Side-chain changes in a minibinder for Immunity protein 10

Target, Immunity protein 10 from Pseudomonadota: MNHAAPEPVATVFEVVELFVGDDDGMLWLTLGFASLGEPLDVLHIVCGKAPTGILEEDALYLERTSQDLACSGEVLALAVRGEGLALALTPEGAGALDLPEHTRFAFEAQPALFAQAAAHLAQMAAVGHACIATNGHPNDDSNGRP

Starting binder, 72 residues: GIRFEFQTELDREIFEALARMMMADPDRFDEEGSKVADELRRSGDPQERRVAIFIQMLIMFIHYKRKRGELR

Predicted complex (target, then binder):
């Protein structure tokens, strides 16, 4: 009995530019990618380096191309998957960013950008964003010991 | 200090010049830069597309810092 619906197919964008920043109390990752209907599109992914205790300020902030397409706290998962990044958004976040709920960013033309992005994502995960996952730390049940 | 990795010295010089323009008048940079970036991101020249990204990064910096009360 195979009642599971097929998982949604992620829309795939090719990353053509990457910029990472570590400054003034913030970490950020900027992806420049080709999208349908746009020769270059941009997604900024930003967080603070330390908790402030203010929920909105501690959330992962995303902005696509223009300030009208932004959200905070709407990322369900941002994960290293193979040699790319997988982004899952709430319906609210997808609407705010005008992006699909499931997006994959590929680095087929420039694999060195993936290594840089993955390293920077590891820094962002270390701040404490549970939605960010890297391939370098698969949990198994034996790893739960103190 | 900002630690961005640039492919060329020219890219770094362009970004730093844009950053100085942004700091001098953030509101004007946001408004005029948005229009320039929209045109440049459609260019067939990769250098112009990178400049569009630099402008958008600096506009995002304005928005993020203002959201946190760290820029007027």
């Amino acid at each position: 009995m195979n009642h599971a619906a097929p998982e949604p197919v992620a829309t795939v964008f090719e990353v053509v530019e990457l910029f990472v920043g570590d400054d003034d109390g913030m970490l950020w990752l900027t992806l420049g990618f080709a999208s349908l209907g746009e020769p270059l599109d941009v997604l900024h992914i930003v967080c603070g380096k330390a908790p402030t205790g203010i929920l909105e300020e501690d959330a992962l902030y995303l902005e696509r191309t223009s300030q009208d397409l932004a959200c905070s706290g709407e990322v369900l998962a941002l994960a290293v998957r193979g040699e790319g990044l997988a982004l899952a958004l709430t319906p609210e976040g997808a609407g705010a960013l005008d992006l699909p709920e499931h997006t994959r960013f590929a680095f087929e033309a420039q694999p060195a950008l993936f290594a840089q992005a993955a390293a920077h994502l590891a820094q962002m995960a270390a701040v404490g964003h549970a939605c960010i996952a890297t391939n370098g730390h698969p949990n198994d049940d034996s790893n739960g010991r103190p | 200090g900002i630690r961005f990795e640039f492919q060329t010295e020219l890219d770094r010089e362009i970004f730093e010049a844009l950053a100085r323009m942004m700091m001098a008048d953030p509101d004007r940079f946001d408004e005029e830069g948005s229009k320039v970036a929209d045109e440049l991101r459609r260019s067939g020249d990769p250098q112009e597309r990178r400049v569009a990204i630099f402008i958008q990064m600096l506009i995002m910096f304005i928005h993020y810092k203002r959201k946190r009360g760290e820029l007027r």

The site consists mostly of strands, where target F19, M26, W28, V42 and V46 form a hydrophobic surface near acidic target E17, D22, D23, E38 and E63. The binder meets it mainly through helix 3, helped by helix 2 and an N-terminal loop. All structures and outcomes here are computed predictions, not measurements.

Each variant is made from the best design so far, the incumbent, and compared with it. Residues belong to the binder unless introduced as the target's.

Problem: Is the R50->K variant a weaker or stronger partner for the target?

Solution: Neither, by prediction, so the starting design stays. In helix 3, arginine forms a salt bridge with target E17, whereas lysine rests against target F19. The bridge seems dispensable, or the new contact offsets its loss.

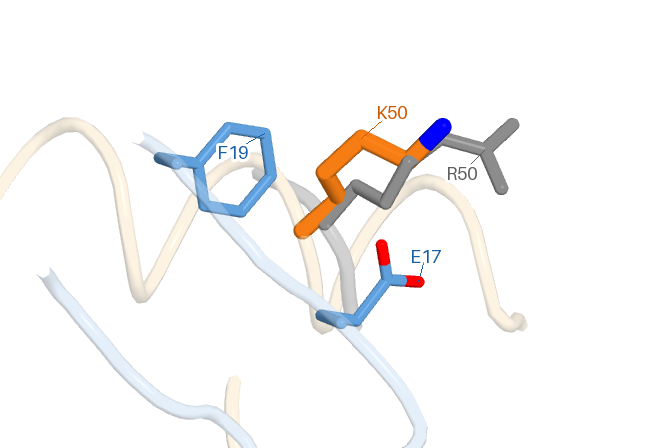
R50->K beside target E17 and F19, with the old side chain gray, the new one orange and target residues blue. The close-ups each come from a single predicted structure, whose polar contacts are dashed; some don't hold up in repeat predictions, and the text doesn't count them.

Problem: Is the R3->H variant a better binder than the incumbent?

Solution: No, they are predicted to be on par, and R3 stays. This loop arginine only grazes target V20, G21 and D22. Histidine makes a backbone-to-backbone hydrogen bond with target D22, but I2 loses contact with target D23, perhaps an even trade.

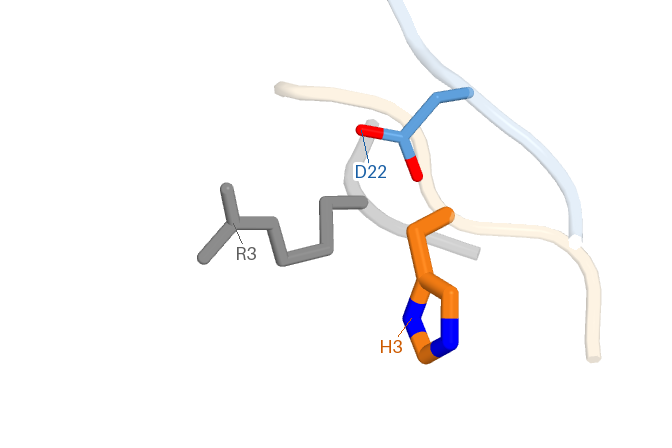
R3->H beside target D22.

Problem: Does I53->N make the binder–target association less stable?

Solution: Yes, the modelled association is less stable. From helix 3, isoleucine lies against target E17, F19, L40 and V42. Asparagine hydrogen-bonds to target E17 but loses target V42, and the R50 salt bridge disappears. A polar amide probably suits this largely greasy patch poorly, and I53 stays.

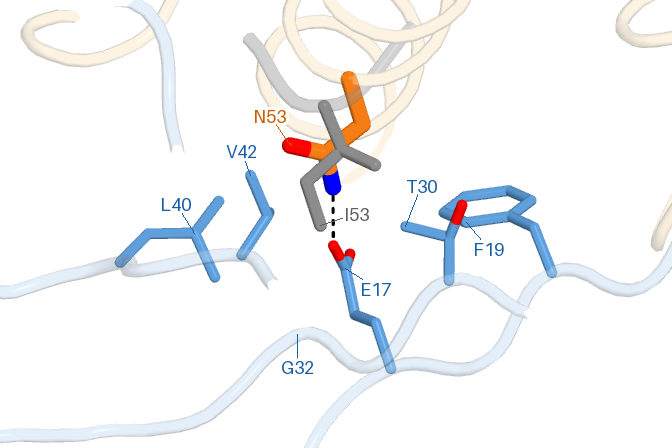
I53->N among target E17, F19, L40 and V42.

Problem: Which better describes the K65->H variant: a stronger binder than the incumbent, or a weaker one?

Solution: A stronger one, by prediction, and it becomes the incumbent. Late in helix 3, histidine still touches target D24 but gives up lysine's salt bridge and hydrogen bond there, along with contact to target M26. Elsewhere, R41, H63 and K67 gain contacts with target D41, E63 and Y61, respectively. The local changes do not explain the gain.

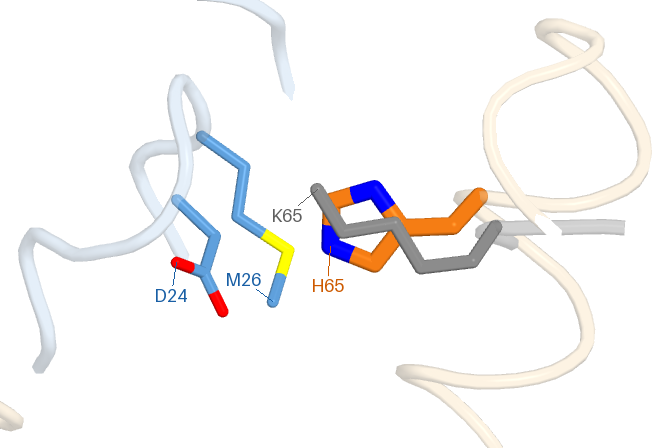
K65->H beside target D24 and M26.

Problem: How does R41->F change binding to the target?

Solution: It erodes predicted binding, so R41 stays. From helix 2, arginine forms salt bridges with target E38 and D41 and a hydrogen bond to the backbone of target L40. Phenylalanine leans on target V42 and T65 but makes none of those bonds, and R42 also loses its bridge to target E38. The ring may fit this acidic edge poorly.

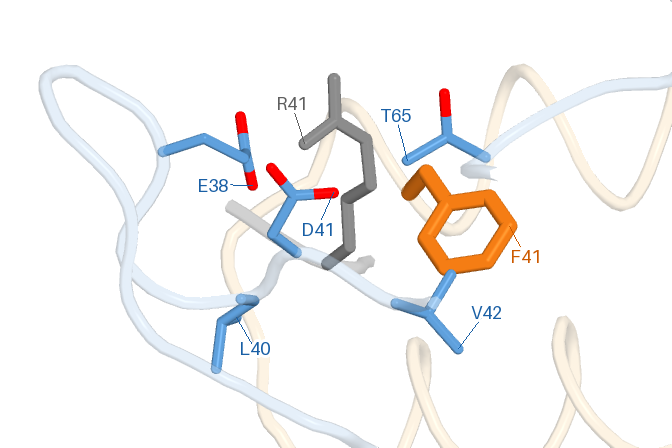
R41->F among target E38, L40, D41, V42 and T65.

Problem: Is the F4->V/F61->I variant a weaker or stronger partner?

Solution: Far stronger, the prediction suggests, and both mutations carry forward. In the loop, valine keeps target F19 and W28 while releasing target V20. In helix 3, isoleucine touches target M26 and W28, as phenylalanine does. R3 gains a salt bridge with target D22. Smaller side chains may settle better around target W28, but neither mutation is tested alone.

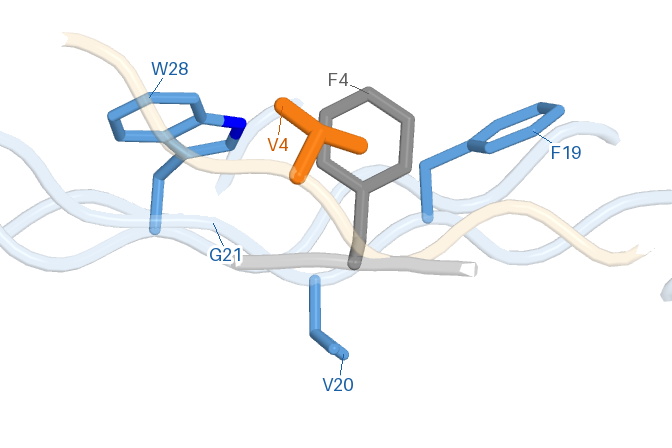
F4->V among target F19, V20, G21 and W28.

Problem: Is V4->S/R41->Q/Q56->G/L71->A a better binder than the incumbent?

Solution: No, it is predicted to be poorer and is set aside. Serine trades packing against target F19 and W28 for a hydrogen bond to the backbone of target V20. Glutamine loses arginine's bonds to target E38 and L40, glycine in helix 3 loses target T65, and alanine in the tail loses target E56. Thinner packing is a plausible cause, though no single mutation can be blamed.

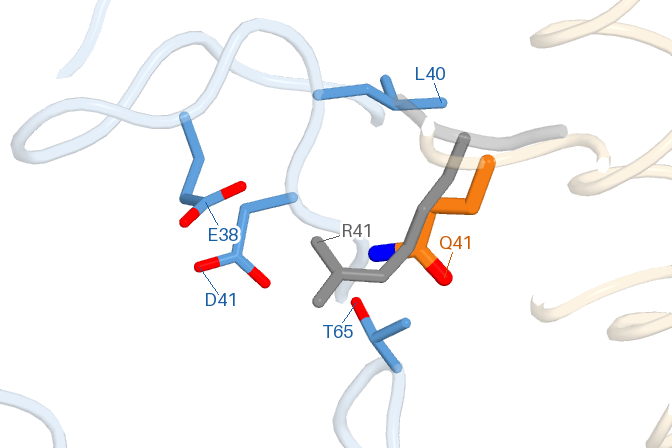
R41->Q among target E38, L40, D41 and T65.

Problem: Does R42->G make the association less stable?

Solution: No, computed stability is about the same, and the incumbent stands. This helix 2 arginine only brushes target E38 and P39, and glycine makes no lasting contact. R41 also loses its bonds to target E38 and L40, which suggests they are not essential.

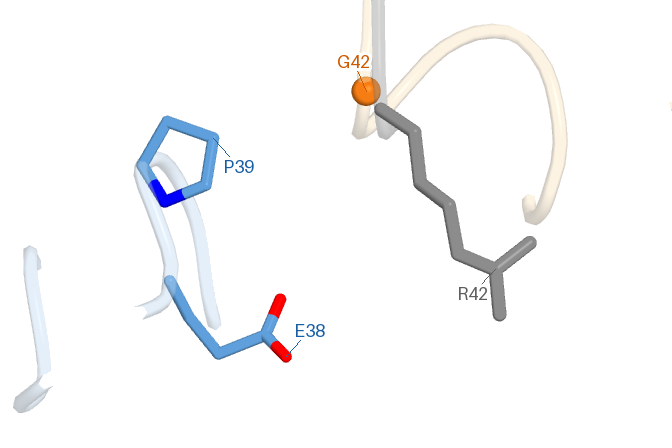
R42->G beside target E38 and P39.

Problem: Which better describes E5->H/I53->K/M57->Q/K67->F: stronger than the incumbent, or weaker?

Solution: Far weaker, as modelled, so it is dropped. Histidine loses the loop's hydrogen bonds to target V20 and Q116. In helix 3, lysine pairs with target E17 but leaves target L40 and V42, while glutamine hydrogen-bonds to target W28 but leaves target T30 and H44. Phenylalanine forfeits bonds to target E56 and S72. Polar groups on the hydrophobic surface are a likely cost, though the four effects cannot be separated.

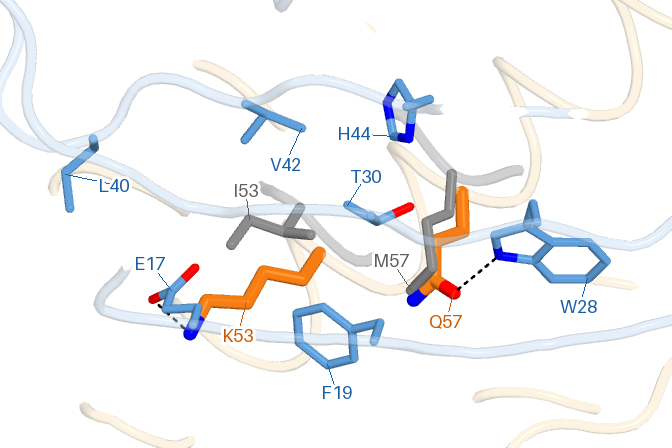
I53->K/M57->Q among target E17, F19, W28, T30, L40, V42 and H44.

Problem: How does V4->F/M60->E change binding?

Solution: It sharply erodes predicted binding, and neither mutation is kept. In helix 3, M60 spans target M26, W28, H44, V46 and E63. Glutamate loses target M26 and V46 and brings its negative charge near target E63, probably causing repulsion. Phenylalanine regains target V20, but it reverses part of an earlier favorable pair and may share the blame.

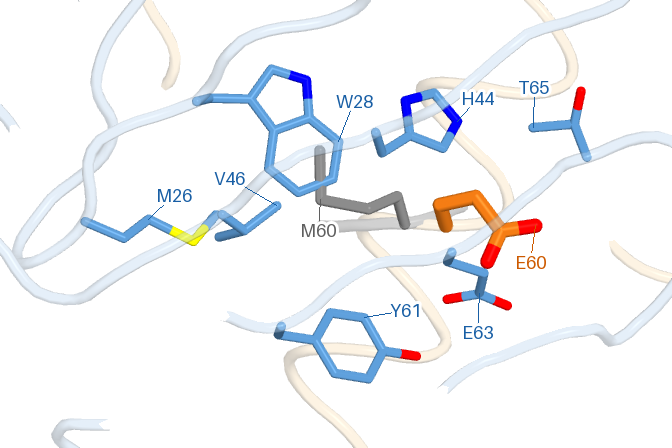
M60->E among target M26, W28, H44, V46 and E63.

Problem: Is the Y64->W variant a weaker or stronger partner?

Solution: Neither, as computed, so Y64 stays in helix 3. Both rings lie against target M26, V46 and Y61. Tryptophan exchanges tyrosine's hydrogen bond to the backbone of target G48 for packing against target C47 and G48, which may compensate.

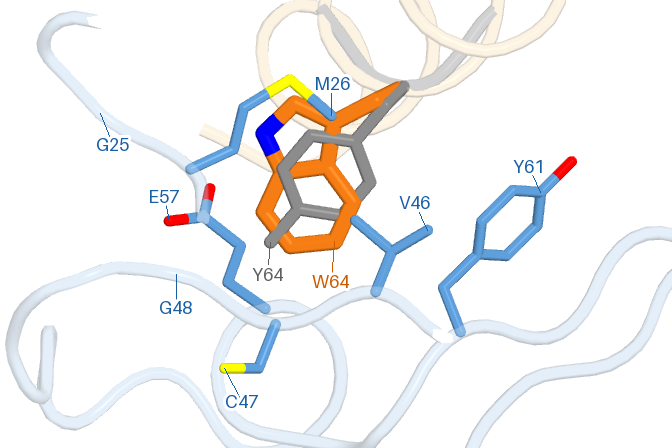
Y64->W among target M26, V46, C47, G48 and Y61.

Problem: Is M57->I/H65->R a better binder than the incumbent?

Solution: No, they are predicted to be level, and the incumbent remains. Isoleucine preserves methionine's contacts with target F19, W28, T30 and H44, consistent with a conservative hydrophobic swap. Arginine replaces histidine's hydrogen bond to target D23 with a salt bridge but loses target M26.

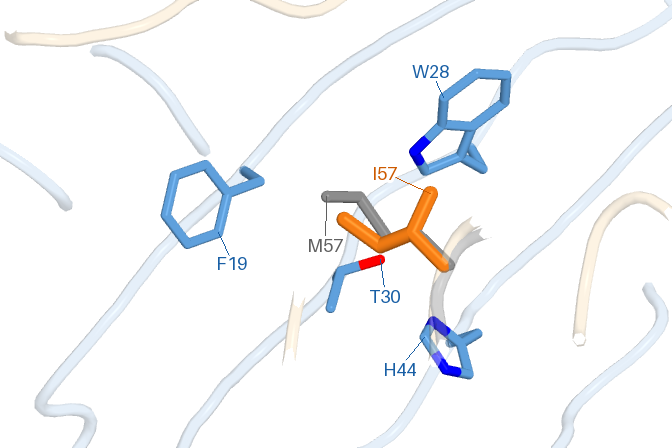
M57->I among target F19, W28, T30 and H44.

Problem: Does H63->N/L71->K make the association less stable?

Solution: No, modelled stability is about the same, and neither is adopted. In helix 3, asparagine still touches target Q67 but lacks histidine's hydrogen bonds to target E63 and Q67. In the tail, lysine turns leucine's contact with target E56 into a salt bridge, possibly balancing the loss.

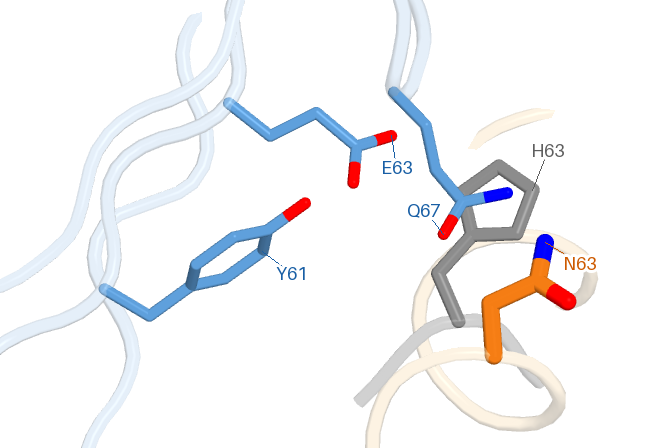
H63->N beside target Y61, E63 and Q67.

Problem: Which better describes V4->L/E5->A: stronger than the incumbent, or weaker?

Solution: Weaker, by prediction, so V4 and E5 stay. Leucine only skims target F19 and W28, where valine sits snugly, and alanine loses the hydrogen bonds to target V20 and Q116. Neighboring R3 and F6 also shed contacts, suggesting that the whole loop loosens.

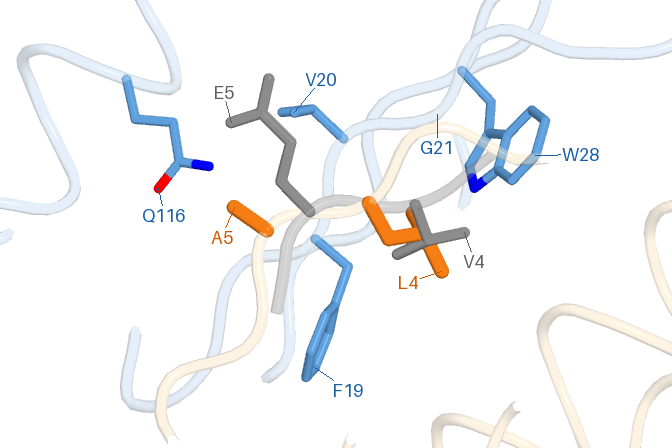
V4->L/E5->A among target F19, V20, W28 and Q116.

Problem: How does Q7->R/Q56->L/I61->M/H65->K change binding?

Solution: It boosts predicted binding, and all four carry forward. Leucine keeps target T65 and adds target V42, while methionine keeps target M26 and W28 and reaches target D23. Lysine forms a salt bridge with target D23 in place of histidine's hydrogen bond. Loop position 7 hardly meets the target either way. Broader packing may help, but credit cannot be assigned, and lysine's return suggests that the preference at 65 may depend on its surroundings.

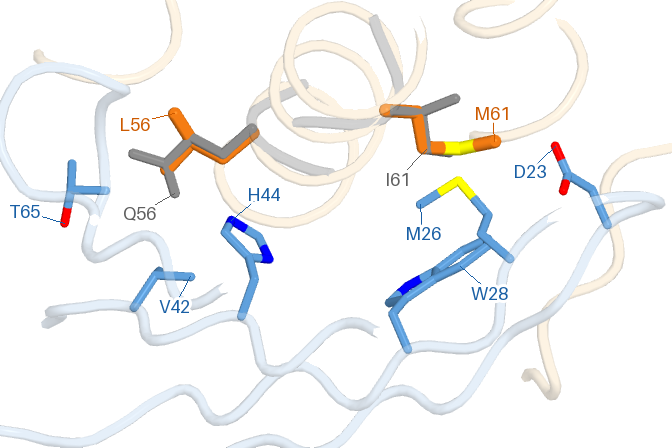
Q56->L/I61->M among target D23, M26, W28, V42 and T65.

Problem: Is the R41->I/L56->S variant a weaker or stronger partner?

Solution: Apparently neither in the prediction, so the incumbent holds. Of arginine's partners, isoleucine retains only target L40. Serine gives up target V42 but hydrogen-bonds to target H44 and T65, which may offset the losses.

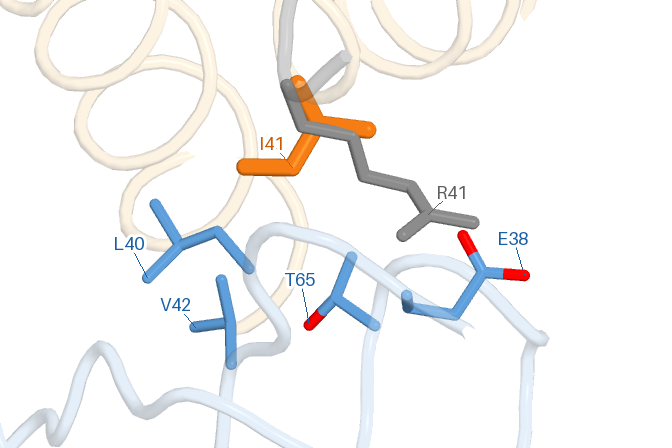
R41->I among target E38, L40, V42 and T65.

Problem: Is E5->L/R42->Y a better binder than the incumbent?

Solution: No, they are expected to bind equally well, and neither mutation is kept. Leucine touches target Q116 without glutamate's hydrogen bond, yet preserves the backbone pairing with target V20, which may matter more. Tyrosine replaces a salt bridge to target E38 with a hydrogen bond and rests against target E38 and P39.

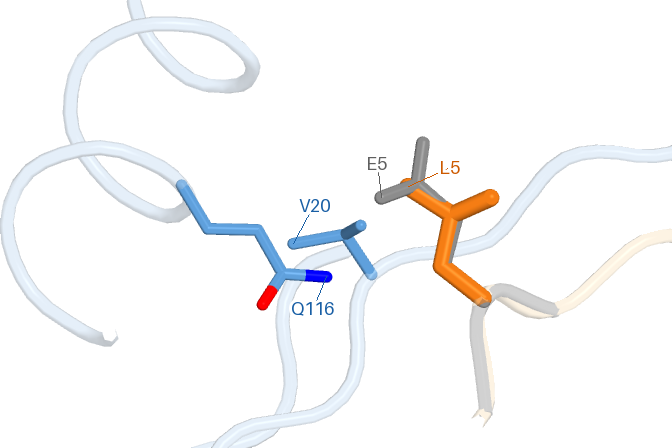
E5->L beside target V20 and Q116.

The best design overall carries F4->V/Q7->R/Q56->L/F61->M, with position 65 back at lysine. Its interface is confidently modelled, and it is predicted to bind far better than the start.

Final sequence: GIRVEFRTELDREIFEALARMMMADPDRFDEEGSKVADELRRSGDPQERRVAIFILMLIMMIHYKRKRGELR

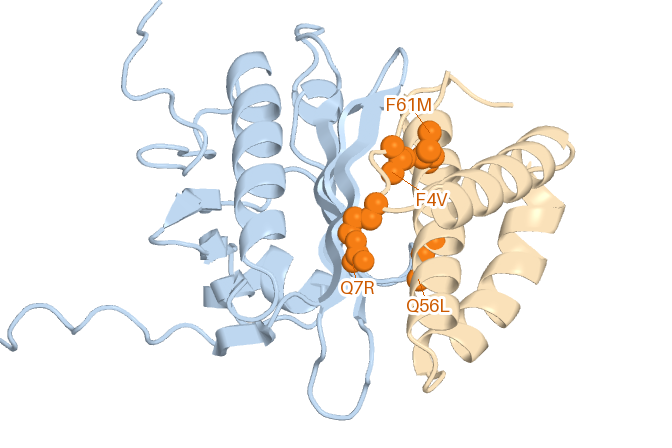
The final complex, with the target pale blue, the binder pale orange and side chains that differ from the start as orange spheres.

The predictions favor a hydrophobic face on helix 3: isoleucine at 53, methionine or isoleucine at 57, methionine at 60 and an aromatic ring at 64, covering target F19, M26, W28 and V46. Leucine at 56, methionine or isoleucine at 61 and valine at 4 also appear in improved variants, though only alongside other mutations. The N-terminal loop seems to need its backbone pairing with target V20, which either glutamate or leucine at 5 supports. The acidic edges accommodate arginine at 41 and lysine or histidine at 65, but individual salt bridges often look expendable.

The predictions argue against asparagine at 53 and phenylalanine at 41. Less directly, from combined mutations, they discourage polar or charged groups on the hydrophobic face, especially an acid near target E63, and changes that loosen the loop from target F19, V20 and W28.